# Shaping a minibinder for SUKH-1

How can a small helical protein grip a surface that mixes acidic side chains with exposed nonpolar ones? Nonpolar groups benefit from being covered, but a carboxylate gives up its water reluctantly. That is the problem at this site on the SMI1/KNR4 family protein SUKH-1. All structures and binding effects described here are computed, and none is measured.

The target sequence: MTVEYLKIFLKYPRIDEDINKGVPEKEIELLEQAYNNSKPFPKVLKELIFLAGNYCFAVDYSIYDSPFEMQDQERLELLELHKLIIPRPFFFICLASYGLPLFIFLDEGDNPSLNQLEENPIPEKYFRRVNGTLPELIKLRISNHLKGFSMF

The starting 66-residue binder: VRRALLARYARLMFRAERKIEREGGGNPYVRRLADRVAEMVAALPPEERAAYERMLQELREADRRQ

Backbone model:
């Protein structure tokens, strides 16, 4: 796979003892089948999963054992806790501070902006735009660590 | 509403507890999430904190029945 957006992970494949662990392209195709009607994911998301989908030191998958588990559990919680079905293709990326999910829409090009789920989401207002993209978030977190600050 | 937020905190903490038990407790990101949930819960009014604790206990009990 040619890396275009997440070149920072080629420069920093590890931080201290933490090494990113990727997912094979065939397994990414299964995620595309499950969550994007077999249409390609945005390129940045394919890169994230390929380089770091099983473990990422800069993106908090921490309580989930796989990208499938994260999607399934977080989507189930939207339905059970909020009675919400998001009417566009989307993909959860990680949990932000205080455990609210960050996600992207899969129909906004190859490097879409991040969105944060509202604390009390309803169909008329369930998210807000975050100023930034996934590469920018990752670069910021790595930069914070290199300066001696908390990555998260 | 607020009940959904408390349920989410309880689910996050429960999942963190399960993963710590399963893996022996060495994952710093799981511990960081658990610590942040605990901080948020500690700042809640007593009534909401008690509701959270009941929800968490229900999750633990449901897990033991399986």
């Amino acid at each position: 796979m040619t890396v275009e957006y997440l070149k920072i992970f080629l420069k920093y494949p590890r931080i201290d003892e933490d090494i990113n662990k990727g997912v094979p392209e065939k397994e990414i195709e299964l995620l595309e089948q499950a969550y994007n009607n077999s249409k390609p994911f945005p390129k940045v998301l394919k890169e994230l999963i390929f380089l770091a989908g099983n473990y990422c030191f800069a993106v908090d998958y921490s309580i989930y054992d796989s990208p499938f588990e994260m999607q399934d559990q977080e989507r189930l919680e939207l339905l059970e806790l909020h009675k919400l079905i998001i009417p566009r293709p989307f993909f959860f990326i990680c949990l932000a501070s205080y455990g609210l999910p960050l996600f992207i829409f899969l129909d906004e090009g190859d490097n879409p902006s991040l969105n944060q789920l509202e604390e009390n989401p309803i169909p008329e207002k369930y998210f807000r735009r975050v100023n930034g993209t996934l590469p920018e978030l990752i670069k910021l977190r790595i930069s914070n660590h290199l300066k001696g600050f908390s990555m998260f | 509403v607020r009940r959904a937020l408390l349920a989410r905190y309880a689910r996050l903490m429960f999942r963190a507890e399960r993963k710590i038990e399963r893996e022996g407790g060495g994952n710093p990101y799981v511990r960081r999430l658990a610590d942040r949930v605990a901080e948020m819960v500690a700042a809640l009014p007593p009534e909401e904190r008690a509701a959270y604790e009941r929800m968490l206990q229900e999750l633990r009990e449901a897990d033991r029945r399986q």

Each variant is built on the current lead, initially the starting design, and compared with it.

## The Ile63 loop and its neighbours

Is R15D+K19R expected to enhance affinity or reduce it? It is expected to reduce it sharply. On the binder's first helix, Arg15 lies against target Ile63 and Tyr64 and hydrogen-bonds to Gln73, while binder Lys19 pairs with target Asp65. The variant has no reliable modelled placement. Arginine keeps the charge at 19, so a short, negative aspartate near an acidic surface is the likelier culprit, though the pair cannot prove it. Neither mutation is kept.

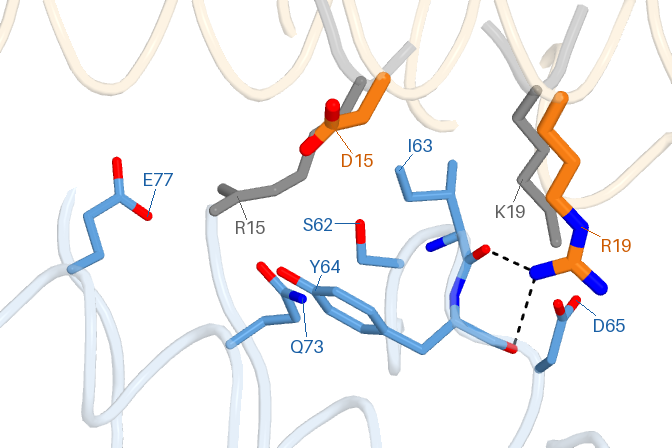
R15D+K19R near target Ile63, Tyr64, Asp65 and Gln73, with old side chains gray, new ones orange and target residues blue. The close-ups each come from a single predicted structure, whose polar contacts are dashed; the text goes by what most predictions agree on, which may be fewer bonds.

Would K19M+Y29L hurt how the binder sticks? Yes, it is predicted to hurt, and the starting design stays. Methionine cannot reproduce binder Lys19's salt bridge to target Asp65. On the second helix, binder Tyr29 hydrogen-bonds to target Asp18 and the Phe57 backbone, which a leucine side chain cannot do. Either loss could matter, but the new contacts are uncertain.

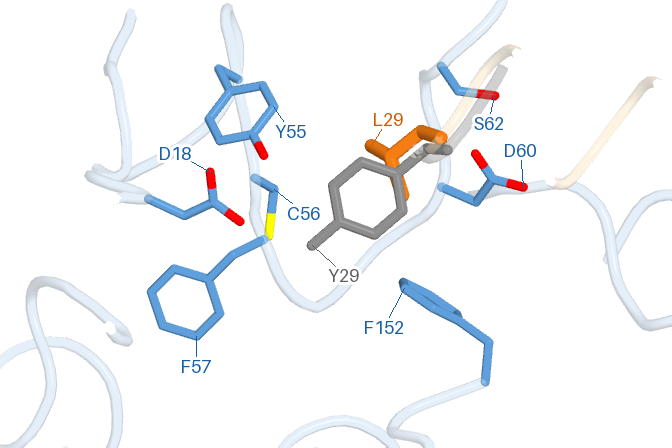
Y29L, laid onto the earlier design's pose, near target Asp18, Tyr55, Phe57 and Phe152.

Is R36Q a help, a hindrance or neither? It is a large predicted help. Binder Arg36, on the second helix, hydrogen-bonds to target Ser97. Glutamine instead nestles against Ser97 and Tyr98 and bonds to the Tyr98 backbone. Binder Glu39 also gains a hydrogen bond to Tyr98, although binder Arg32 loses its bond to target Ser150. The shorter, neutral amide seems to fit this loop more closely. R36Q joins the current lead.

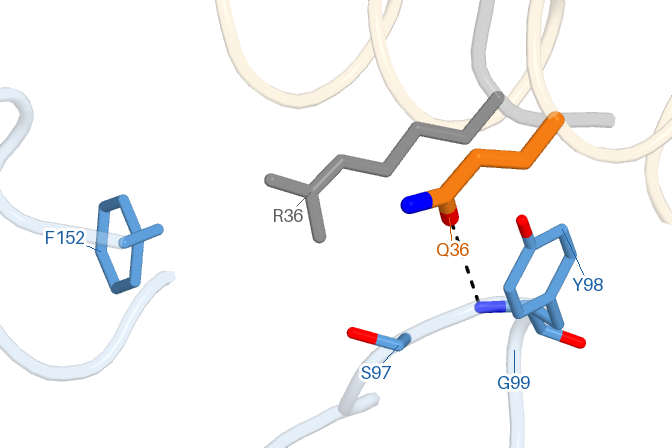
R36Q beside target Ser97, Tyr98 and Gly99.

Does R15H undermine what the current lead does well? Yes, modelled binding weakens, so the arginine stays. Binder His15 still meets target Ile63 but gives up the packing against Tyr64 and the hydrogen bond to Gln73. Histidine probably lacks the reach to span them, and it is usually uncharged.

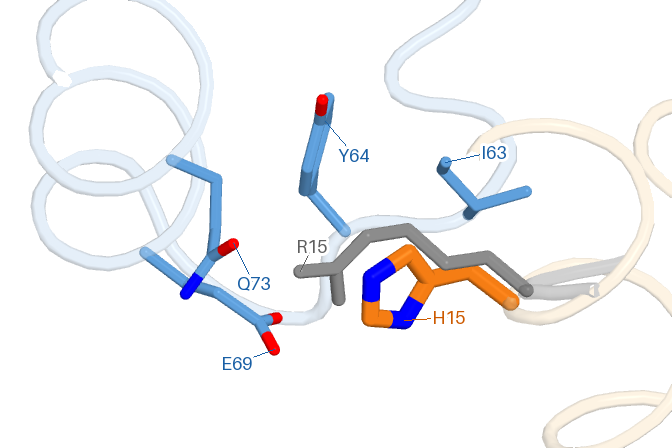
R15H among target Ile63, Tyr64, Glu69 and Gln73.

True or false: would L12W+V30H boost affinity? False; predicted affinity falls steeply, and the pair is dropped. Binder Leu12, on the first helix, only grazes target Ile63, Leu95, Tyr98 and Gly99, while binder Val30 rests against target Ser62 and Ile63. Larger rings might crowd the interface, but no dependable complex emerges to confirm this.

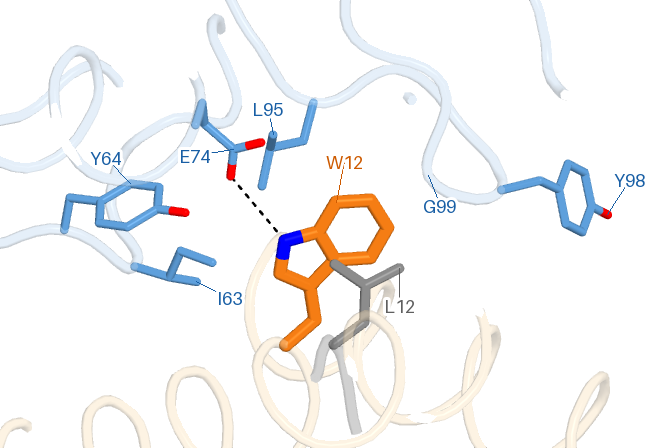
L12W near target Ile63, Leu95, Tyr98 and Gly99.

If we swap in L12R+Q36F, does the binder hold on differently? Yes, it is predicted to lose much of its hold, so neither mutation is kept. Phenylalanine lacks the amide that binder Gln36 offers the target's Tyr98 backbone, and arginine puts a long, charged group at binder position 12. With the bound arrangement unresolved, the blame cannot be divided.

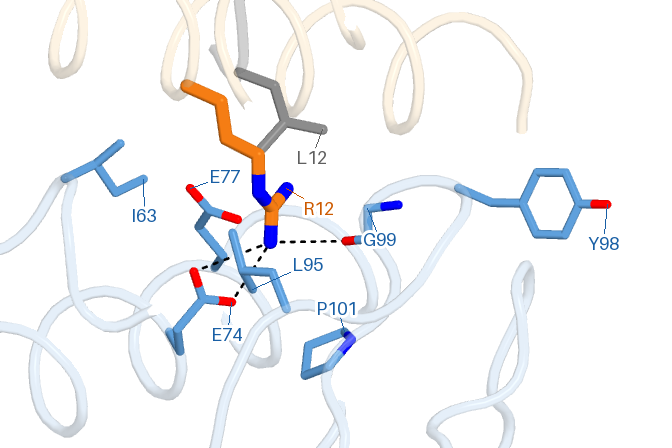
L12R near target Ile63, Glu74, Glu77 and Leu95.

Should we expect K19E+N27R to raise affinity or lower it? It is expected to lower it, and the current lead stands. Binder Lys19 pairs with target Asp65 and hydrogen-bonds to the backbone of Ser62 and Tyr64, whereas glutamate merely brushes Ile63. Arg27, in the binder's loop, takes over those backbone bonds but not the salt bridge. The charge reversal near Asp65 plausibly outweighs that compensation.

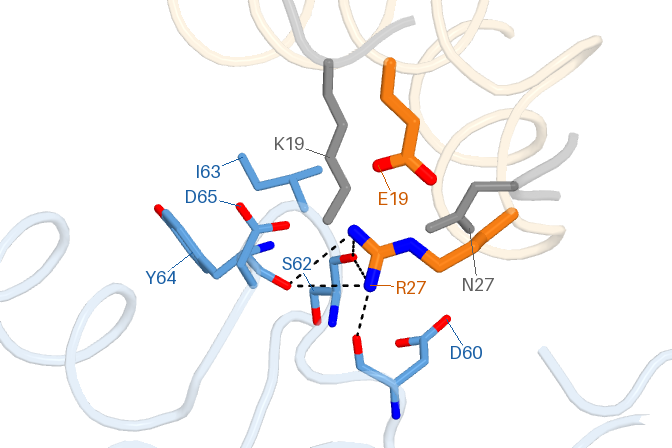
K19E+N27R along target Ser62, Ile63, Tyr64 and Asp65.

Would L12Q+E39W hurt binding? Yes, it is predicted to hurt badly, and both mutations are left behind. Binder position 12 becomes polar beside target Ile63 and Leu95, while a bulky ring replaces binder Glu39, a hydrogen-bond partner of target Tyr98. The variant cannot be placed with confidence, so the cause remains open.

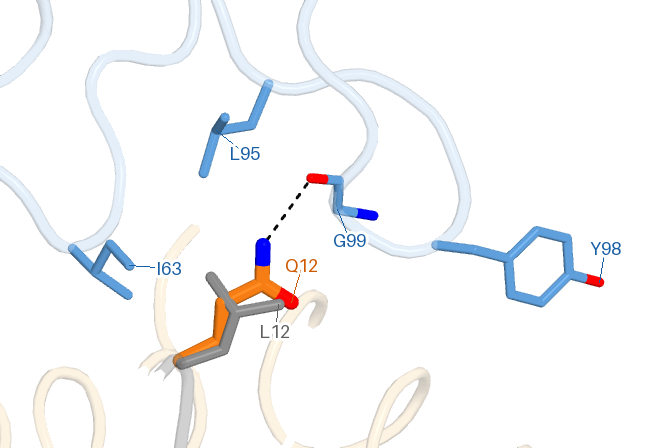
L12Q near target Ile63, Leu95, Tyr98 and Gly99.

## Around the binder's turn

What is the verdict on R2T+Y29Q: help, hindrance or neither? It is a predicted help, and both mutations enter the current lead. Binder Tyr29 hydrogen-bonds to the backbone of target Phe57; glutamine bonds instead to that of Cys56, Tyr61 and Ser62. Binder Arg32 also gains a salt bridge to target Asp60. An amide both donates and accepts hydrogen bonds, which may suit exposed backbone. Binder Thr2 only skims target Asn120, replacing an arginine with no lasting contact, but it may contribute too.

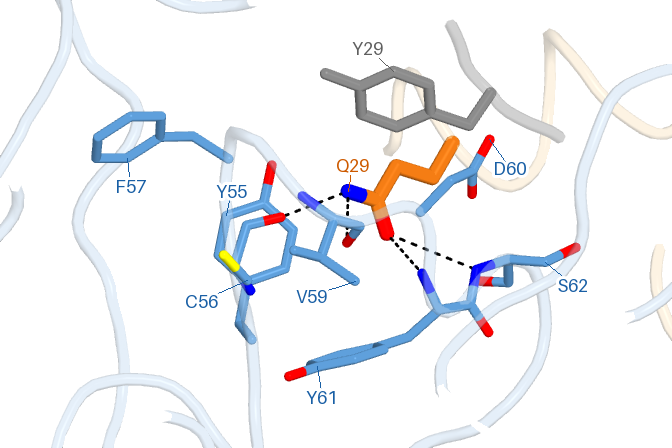
Y29Q beside target Cys56, Asp60, Tyr61 and Ser62.

Does I20L undermine the current lead? No, its predicted binding keeps pace, though it is not adopted. Neither side chain at binder position 20 consistently touches the target. Nearby backbone hydrogen bonds shift, but exchanging similar nonpolar residues here appears to matter little.

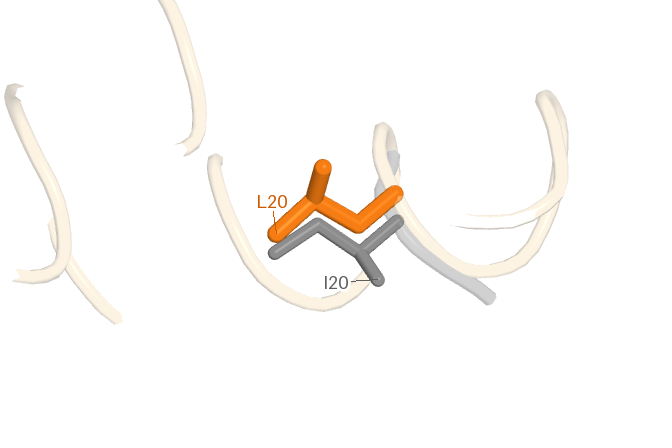
I20L, with no target residue close enough to be drawn.

## The target's acidic helix

True or false: would R8P strengthen binding? False; computed affinity drops greatly, and the mutation is rejected. Binder Arg8 forms salt bridges with target Glu74 and Glu77 and hydrogen-bonds to the Gly99 backbone. Proline removes the charge and tends to disrupt helices. Either effect could contribute, and the variant yields no trustworthy bound structure.

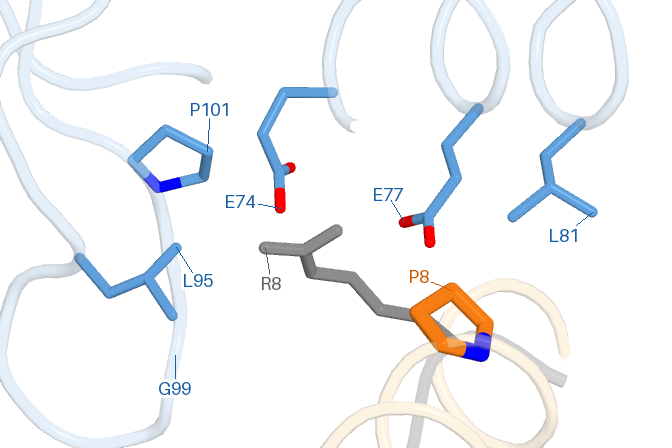
R8P near target Glu74, Glu77 and Gly99.

With L12K+L33F swapped in, does the binder hold on any differently? Not really; the prediction is about the same, so the current lead stays. Where leucine makes only glancing contact, binder Lys12 lies along target Ile63 and Leu95 and pairs with Glu74 and Glu77. Binder Phe33 keeps leucine's contact with Ile63 and adds Leu95. However, binder Gln36 loses its packing and hydrogen bond with target Tyr98, which may cancel the gains.

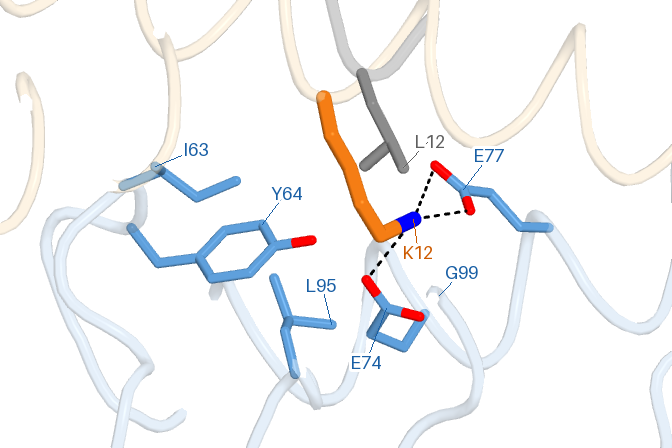
L12K among target Ile63, Glu74, Glu77 and Leu95.

Is R8Q expected to be affinity-enhancing or affinity-reducing? It is expected to be strongly reducing, so the arginine remains. Binder Gln8 keeps the hydrogen bond to target Gly99 but loses the salt bridges to Glu74 and Glu77. Because glutamine is comfortable in a helix, this points more clearly than proline does to charge pairing as Arg8's main contribution.

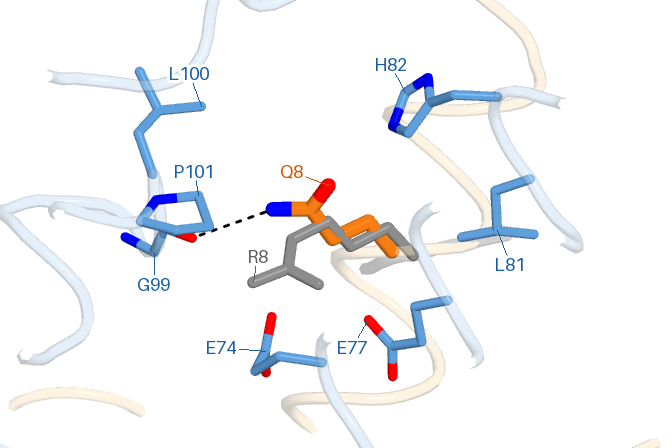
R8Q near target Glu74, Glu77 and Gly99.

## The edge by Asp60 and Phe152

Would R11V+Q29W hurt the binder's grip? Yes, it is predicted to, and the pair is set aside. Binder Arg11 pairs with target Glu80 and leans on Leu81, while valine scarcely reaches Glu77. Binder Trp29 spreads over target residues including Val59, Asp60 and Phe152, but glutamine's backbone bonds disappear, as does binder Arg32's bridge to Asp60. The added packing apparently does not repay the combined losses.

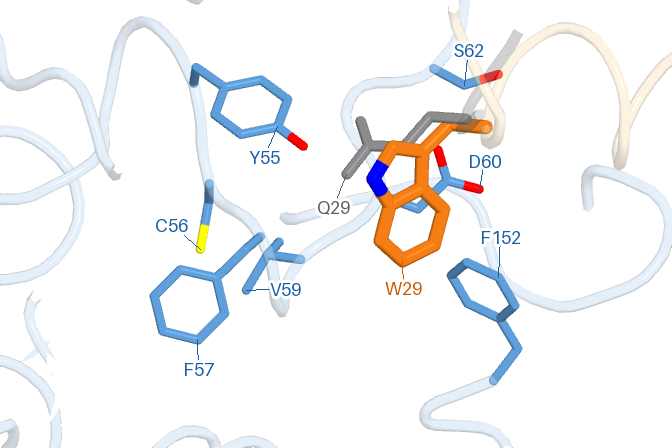
Q29W beside target Val59, Asp60, Ser62 and Phe152.

Does R22Y+Q29Y count as a help, a hindrance or neither? It is a predicted hindrance and is not carried forward. Binder Arg22 pairs with target Asp65, whereas tyrosine there finds no steady partner. Binder Tyr29 returns to the target's Phe57 backbone in place of glutamine's bonds, and binder Arg32 again parts from target Asp60. This fits a preference for glutamine at 29, though the lost charge at 22 could also explain it.

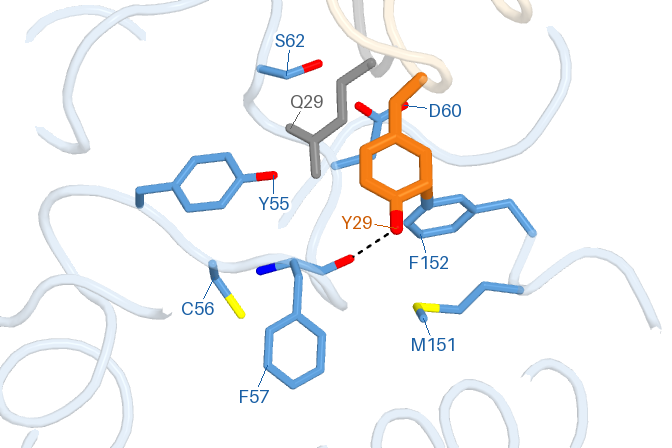
Q29Y beside target Phe57, Asp60 and Phe152.

## Across the face from Leu81 to Tyr98

Does A7E+M40R undermine what the current lead achieves? No, it is predicted to build on it, and both mutations are kept. Binder Glu7 touches target Leu81, as alanine does. Binder Arg40 preserves methionine's packing against target Tyr98 and adds a salt bridge to Glu119, which also gains a hydrogen bond from binder Tyr9. Meanwhile, binder Gln29 loses its bonds to target Cys56 and Tyr61. Arginine's long stem and charged tip offer the likeliest explanation for the gain, although M40R is not tested alone.

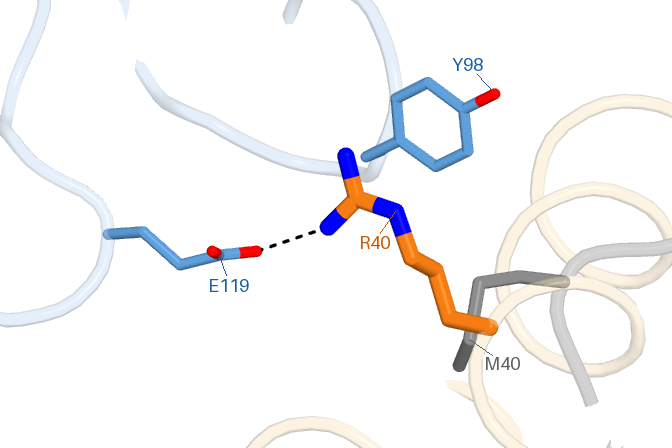
M40R beside target Tyr98 and Glu119.

True or false: would L12W+R15L raise affinity? False; modelled affinity goes far down, and the current lead is unchanged. Binder Trp12 makes fuller contact than leucine with target Ile63, Leu95 and Gly99. Binder Leu15 retains only Ile63, giving up arginine's Tyr64 packing, Gln73 hydrogen bond and Glu69 salt bridge. Binder Arg11 also lets go of target Glu80 and Leu81. Given R15H, losing Arg15 is probably costly, but tryptophan may share the blame.

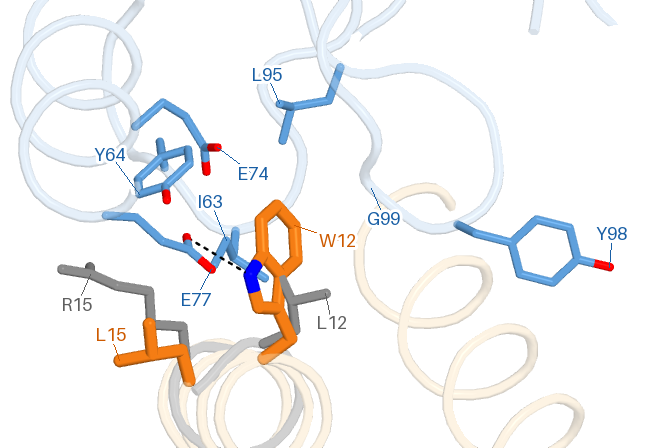
L12W+R15L near target Ile63, Tyr64, Leu95 and Gly99.

If we swap in E7L+Q36E, does the hold change? Not really; predicted binding stays level, and the pair is not adopted. Binder Leu7 still meets target Leu81. Binder Glu36, like glutamine, sits against target Ser97 and Tyr98 and bonds to the Tyr98 backbone. This suggests that size and hydrogen bonding matter more at 36 than neutrality.

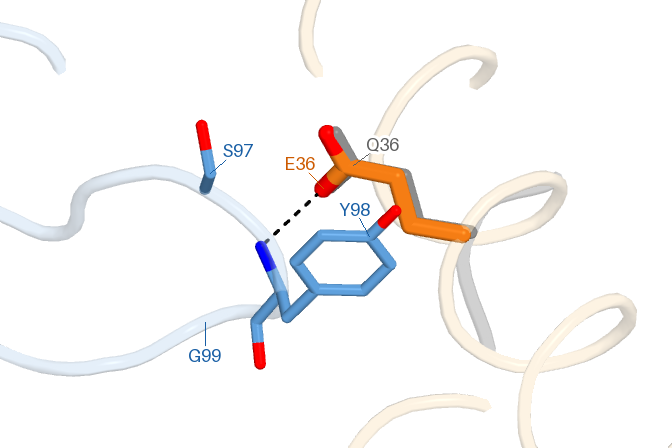
Q36E beside target Ser97, Tyr98 and Gly99.

## The whole interface

The best design carries R2T+A7E+Y29Q+R36Q+M40R. It is predicted to bind far better than the starting design, and its interface is modelled with confidence.

Its sequence: VTRALLERYARLMFRAERKIEREGGGNPQVRRLADQVAERVAALPPEERAAYERMLQELREADRRQ

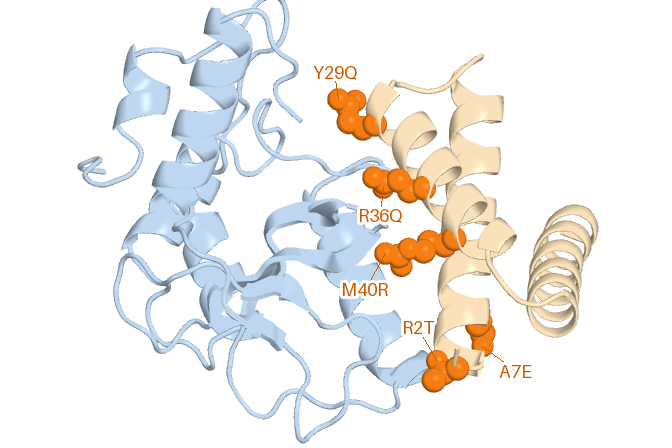
The final complex, with the target pale blue, the binder pale orange and side chains that differ from the start as orange spheres.

The predictions favor long, positive side chains along the binder's first helix. The clearest cases are Arg8, facing target Glu74 and Glu77, and Arg15, lying across target Ile63 and Tyr64 to reach Glu69 and Gln73. Paired mutations give weaker support for binder Arg11 near target Glu80, and for binder Lys19 and Arg22 near target Asp65.

On the second helix, they favor glutamine at 36 against the target's Tyr98 loop, with glutamate apparently tolerated. Glutamine at 29 near target Asp60 and arginine at 40 near target Glu119 also look useful, though each arrives with another mutation. Binder Val30 and Leu33 provide nonpolar cover for target Ile63, while binder positions 7 and 20 accept the alternatives tried.

The predictions argue against shortening or neutralizing binder Arg8 and Arg15, placing proline at 8 and, less certainly, putting acids at 15 or 19. Position 12 calls for caution: lysine is tolerated alongside Phe33, but variants containing tryptophan, arginine or glutamine there all fare much worse, each with a second mutation. Avoid trading established salt bridges and hydrogen bonds for extra bulk.